# Minibinder designs against a Verrucomicrobiaceae transketolase C-terminal domain-containing protein

Target sequence: MTVPIGTAEVKREGSDVSLIAHGRCVIVALEAAKELEDKHGIKAEVVDLRSIRPLDEETILKSVAKTNRAVLVDESKPFCGISSQIATMIQEKAFDDLDAPIKRVTSIDAPAIYSPPVEKEQIPNVSRVVDMVQSLG

Starting binder: SNFPTAKEFKEKYEDFLEEQGLEDDEDAQEALEEMLEQLERIEEVKKKGNKKFLEFAEEMFLEDMDMMLKYLEENAGFDKEAFLKKLYQ

Modelled complex:
Amino acid sequence: MTVPIGTAEVKREGSDVSLIAHGRCVIVALEAAKELEDKHGIKAEVVDLRSIRPLDEETILKSVAKTNRAVLVDESKPFCGISSQIATMIQEKAFDDLDAPIKRVTSIDAPAIYSPPVEKEQIPNVSRVVDMVQSLG
Amino acid sequence: SNFPTAKEFKEKYEDFLEEQGLEDDEDAQEALEEMLEQLERIEEVKKKGNKKFLEFAEEMFLEDMDMMLKYLEENAGFDKEAFLKKLYQ
């Protein structure tokens, strides 16, 4: 069955957290979901946005209503990405369903006092997503 | 609160870009547009009095500003520490 244009797709069902991604980040989210379940007993749902214009708000909101937690995974530049728009939409429309703050795993998110210079963007990876989900408690 | 207004942020950020020779940097200008959009939203939320959404919007702005300035520092030579010092003078 073909998913319509502009419709997000639940690529892996879960009950404990919604991992919301598009593009290559869907693969990262699916791998993180497997590790979360296998090693931590956390059942992550993976929502593949497929398209961000238009954004399928209904599918996202249904997922968050079920899992009560959201982690956005986005490899875009901070000011070109969709993650802020999605986080705002979830906060506006599903705040009462959330039992933890919305979190985002993006290309640049790990400063340290003496970290080496990074020449390129640091893209999301499986361990960063797993760690972020576990930080939700 | 010591949270910047959109007008204050724009003036200080644009002055800083000129000082650093970055006024024509496309990424720095796109980051400004995003930061101003968020600050304008925060100002509207303050008028409506929704404290929970205000806290969310302010936290998101601070996180996004940190990420955008780090990106600009790594990719365009933007001096993040110097800008923040100017912003909060």

All structures and outcomes here were predicted by computer, and none was measured.

## A31D, E34W, K52R, M60R

The starting binder, the current lead at the outset, could not be placed reliably on the target, so its residues had no assignable contacts. This design changed A31 and E34 in its second helix and K52 and M60 in its third. The mutations were predicted to impair binding, and no credible pose emerged.

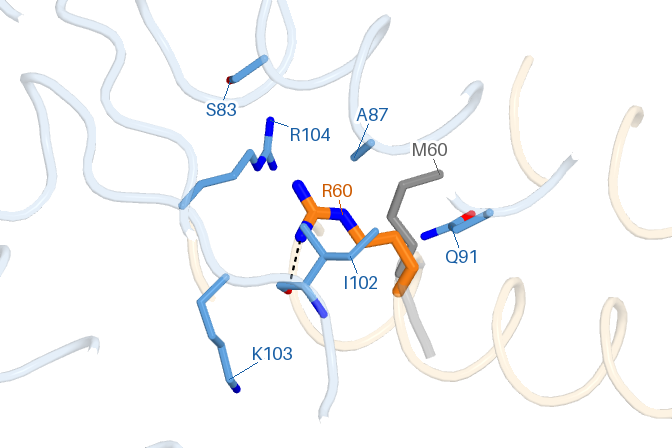
M60R near target A87, Q91 and R104, with the old binder overlaid on the new pose (old side chain gray, new orange, target residues blue). Only one of the repeated predictions is pictured each time, with dashes for its possible hydrogen bonds; some don't hold up in repeat predictions, and the text doesn't count them.

## Y71H, E74F

Two third-helix residues without known partners became histidine and phenylalanine. So modified, the binder was expected to bind about as before. Its position stayed uncertain, and the pair was not kept.

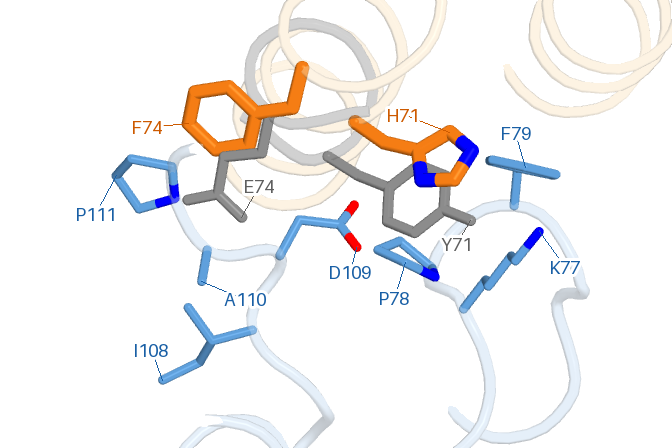
Y71H and E74F with target K77, F79, D109 and P111.

## F56K, D64P, M68S, K70N

Four third-helix residues, none with defined contacts, were replaced. The modelled hold on the target was looser. There was no dependable pose to explain this, though proline generally disrupts helices.

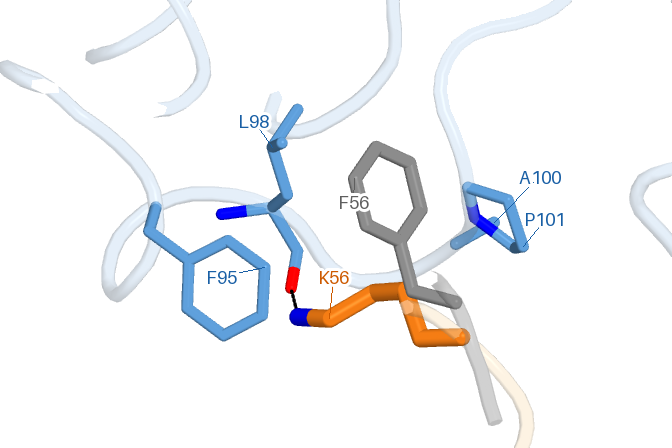
F56K near target F95, L98 and P101, with the old binder overlaid on the new pose.

## Q38F, F56Y, E63L, K70F

Three polar residues in the second and third helices became hydrophobic, and F56 gained a hydroxyl; none had established contacts. As a result, predicted affinity decreased. The added nonpolar surface did not settle the binder in place.

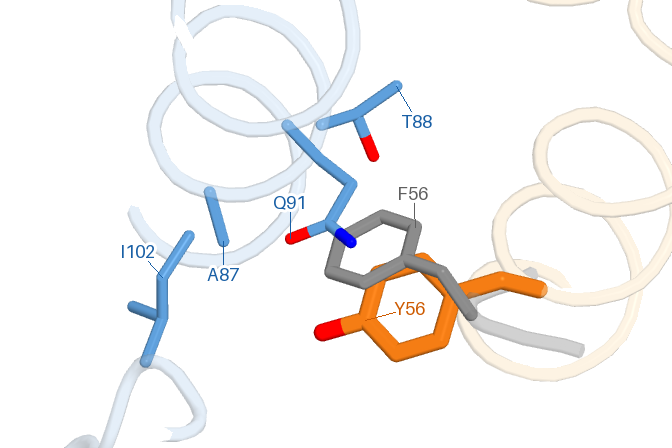
F56Y with target A87, T88, Q91 and I102.

## A31R, E63K

Positive charges replaced A31 in the second helix and E63 in the third, neither with a known partner. Introducing them brought a decline in computed binding. The pose remained too doubtful to suggest why.

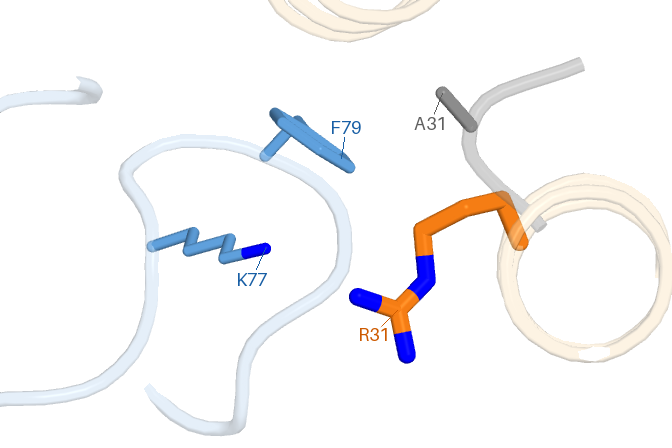
A31R with target K77 and F79.

## F53L, F56V, D64S, E74D

Four third-helix side chains of unknown contacts were made smaller. This variant showed a predicted loss in affinity, again without a trustworthy interface.

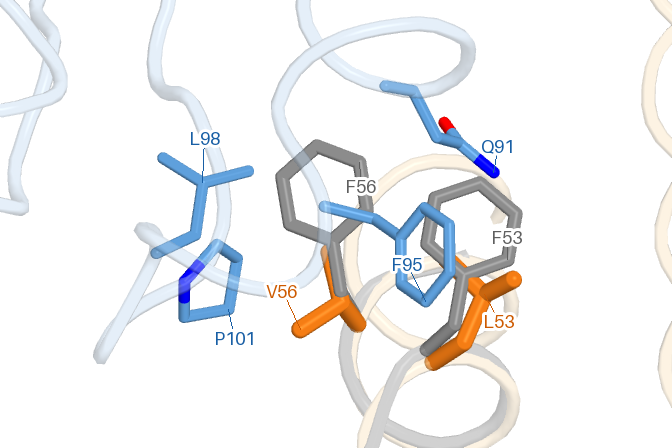
F56V and F53L near target Q91, F95 and L98, with the old binder overlaid on the new pose.

## E30R, R41A, F53I, D64N

This design changed two residues each in the second and third helices, none with assignable contacts. The set was predicted to impair binding. Its placement was unresolved, and the starting binder remained the current lead.

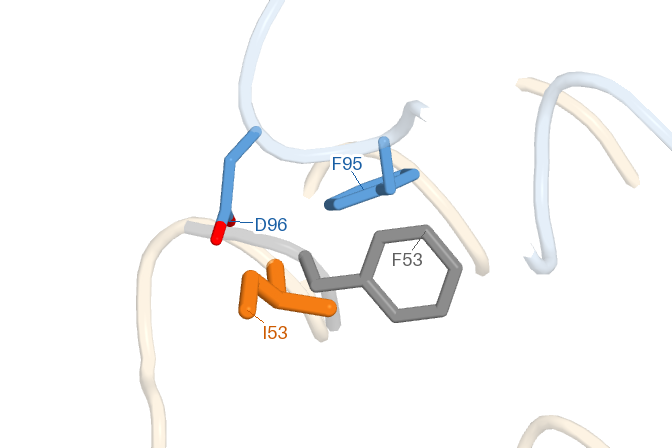
F53I near target F95 and D96, with the old binder overlaid on the new pose.

## E34N, K52H, M68A, E74F

E34 in the second helix and K52, M68 and E74 in the third had no defined partners. With these mutations, the binder was expected to bind more readily, and it became the current lead.

A credible pose appeared. Binder N34 lay against target F79, H52 against F95 and F74 against P111, while A68 grazed P78 and F79. Trading flexible, charged side chains for rings at 52 and 74 plausibly suited those nonpolar partners. No mutation could be credited alone, and E74F had not helped when paired with Y71H.

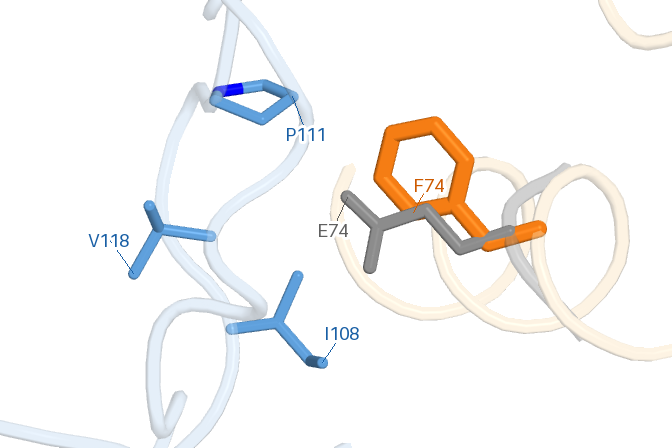
E74F with target I108, P111 and V118.

## A31E, M67Y

Binder A31, in the second helix, rested on target F79, and M67, in the third, on P78. After the change, the predicted hold was far looser. The defined pose was lost, perhaps because a charge beside F79 or a rigid ring beside P78 fitted this target loop poorly.

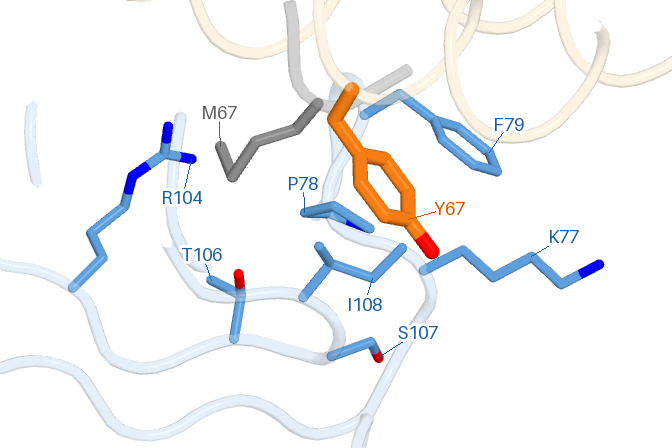
M67Y with target K77, P78, F79 and I108.

## D27M, M60N

Binder D27, in the second helix, formed a salt bridge with target K77 and touched F79, while M60, in the third, lay against S84 and R104. With both replaced, computed affinity decreased sharply, and the binder could no longer be placed. Losing either the charge pair or methionine's long nonpolar reach could have been responsible.

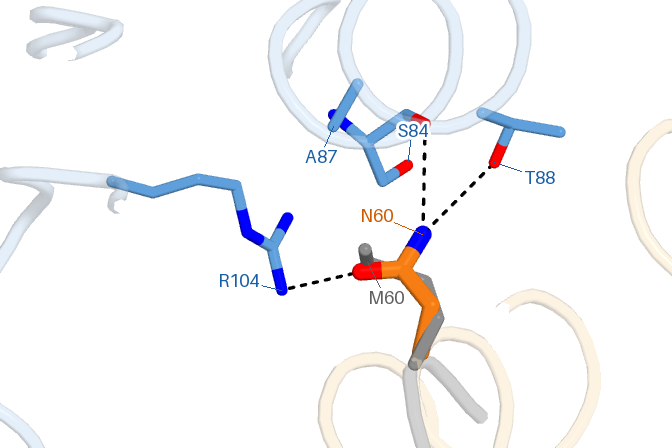
M60N with target S84, A87, T88 and R104.

## D27E, H52M, A68E, F74E

Binder D27 met target K77 and F79, H52 met F95, A68 skimmed P78 and F79, and F74 covered P111. Introducing these mutations gave a steep decline in predicted binding. No reliable pose survived. The glutamates at 68 and 74 probably put charge against nonpolar surfaces, though neither was tested alone.

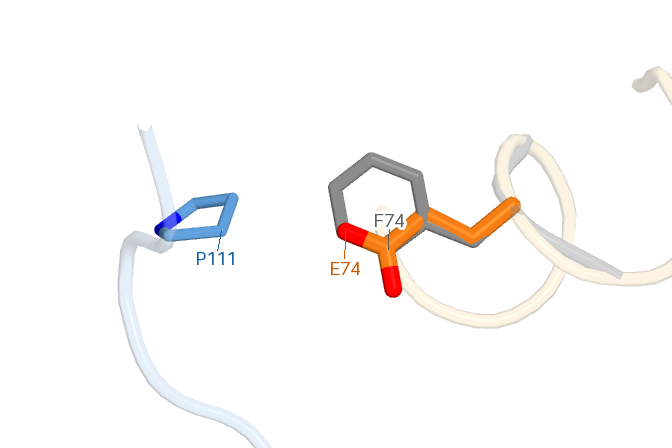
F74E near target P111, with the variant overlaid on the earlier design's pose.

## R41K, F53L, A57L, Y71H

Binder R41, in the second helix, touched target T88 and formed a salt bridge with E92. In the third helix, F53 met T88, Q91 and E92, A57 had no consistent partner, and Y71 lay along K77, P78 and F79. This variant showed a large gain in predicted affinity and became the current lead.

K41 kept arginine's contacts. L53 retained Q91 and E92 while L57 took over T88, so two leucines may have fitted the target helix better than phenylalanine and alanine. H71 gave up P78 but hydrogen-bonded to target D109. Elsewhere, binder N34 gained a hydrogen bond to S84, E37 reached Q85 and D64 reached P78, while D27 let go of K77 and F79. F53L and Y71H had each appeared earlier without benefit, so their value probably depended on context.

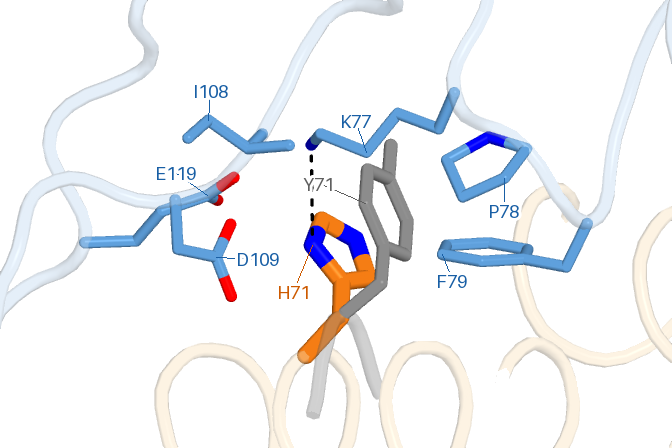
Y71H with target K77, P78, F79 and D109.

## N34E, H52K, L53V, H71Y

Binder N34, H52 and H71 hydrogen-bonded to target S84, Q91 and D109, respectively, and L53 touched Q91 and E92. These mutations, three of them reversions, were predicted to impair binding severely.

E34 kept its S84 bond and V53 added F95, but K52 lost the Q91 bond and Y71 lost D109. Binder D27 regained K77, while E37 and D64 lost their contacts with Q85 and P78. The histidines' ability to lie against a surface while hydrogen-bonding may have been what was missing.

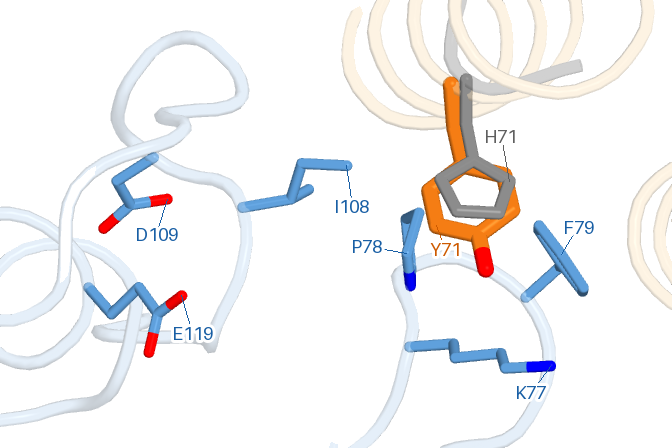
H71Y with target K77, P78, F79 and D109.

## D27Q, A31N, N34A, A68G

Binder A31, N34 and A68 all touched target F79, N34 also bonded to S84, and D27 had no lasting contact. So modified, the binder was expected to bind far less readily.

The pose shifted. N31 and A34 still met F79, but the S84 bond vanished, G68 only brushed the loop and Q27 grazed K77. Binder E63 gained a salt bridge with target R104, while E30, E37 and K41 slipped off C80, Q85 and T88. Disturbing three neighbours of F79 together probably loosened the fit around its ring.

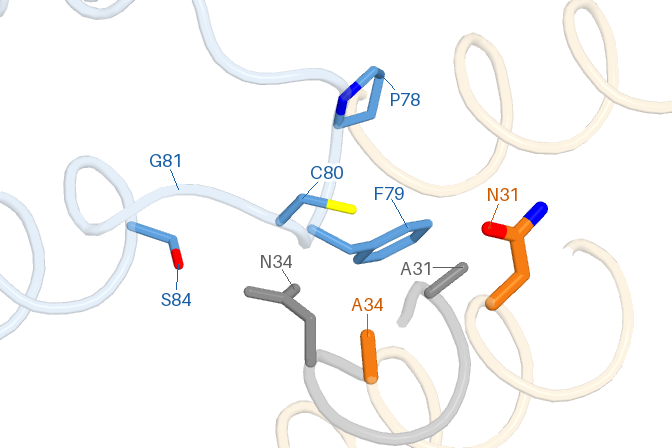
N34A and A31N with target F79, C80 and S84.

## A31I, L53T, F56L, M67R

Binder A31 touched target F79; L53 met Q91 and E92; F56 spanned A87, Q91 and I102; and M67 contacted P78, F79 and I108. With the four changed, the modelled hold was looser.

I31 stayed on F79, T53 hydrogen-bonded to Q91, and R67 bonded to the backbone of target S76 and S107. However, positions 53, 56 and 67 lost E92, A87 and F79, respectively, and the N34 bond to S84 disappeared. The new hydrogen bonds apparently did not make up for the altered fit.

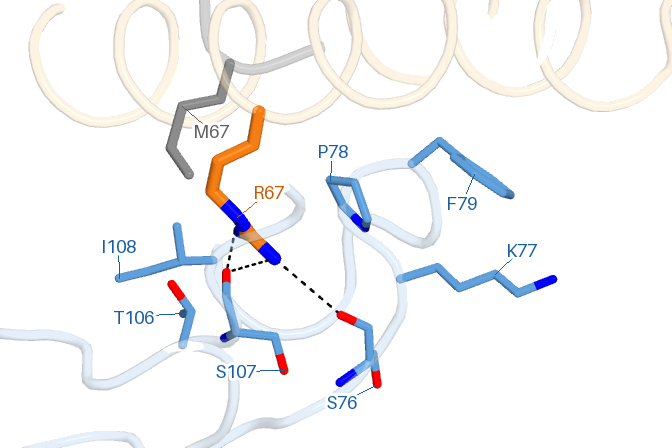
M67R with target S76, P78, F79 and S107.

## M67A, F74Y

In the third helix, binder M67 touched target P78, F79 and I108, while F74 only skimmed D109 and P117. As a result of these mutations, predicted affinity increased, and both were kept.

A67 touched only F79, and Y74 settled against D109 and P111. A small residue at 67 may have let the helix sit closer, consistent with the declines in designs carrying tyrosine or arginine there. The two contributions were not separated.

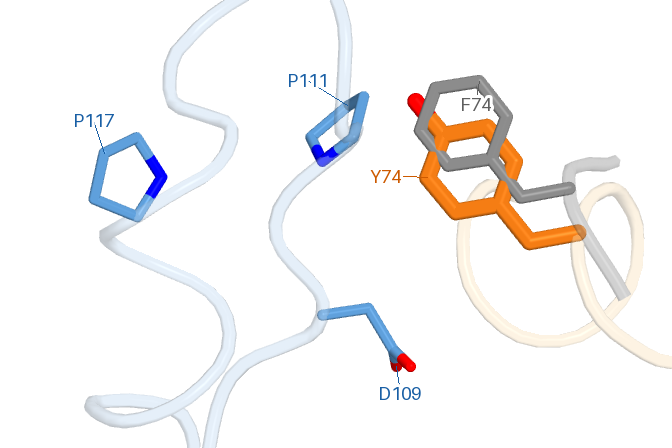
F74Y with target D109, P111 and P117.

## Final design

The best design carried E34N, R41K, K52H, F53L, A57L, M67A, M68A, Y71H and E74Y. It had a confidently modelled interface and was predicted to bind far better than the start.

Final sequence: SNFPTAKEFKEKYEDFLEEQGLEDDEDAQEALENMLEQLEKIEEVKKKGNKHLLEFLEEMFLEDMDAALKHLEYNAGFDKEAFLKKLYQ

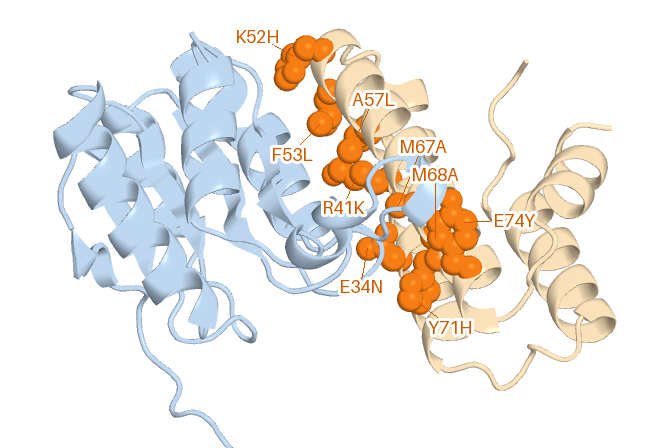
The final complex, target pale blue and binder pale orange, with side chains that differ from the start as orange spheres.

## What the predictions favored

Around target F79, the predictions favored small binder residues: alanine at 31, 67 and 68, with N34 also hydrogen-bonding to S84. Along the target helix, they favored nonpolar L53, F56, L57 and M60, which together covered S84, A87, T88, Q91 and E92 and reached I102 and R104.

Polar anchors completed the interface: binder E37 to target Q85, K41 to E92, and D64 to R104. Rings suited both ends, with H52 bonding to Q91 beside F95, H71 bonding to K77 and D109, and Y74 lying against P111.

Changes to avoid were larger or charged residues at 31 and 68, tyrosine or arginine at 67, polar replacements for M60, smaller residues at 56, an acid at 74, and loss of the histidines. Every design combined mutations, so these single-position preferences remained inferences.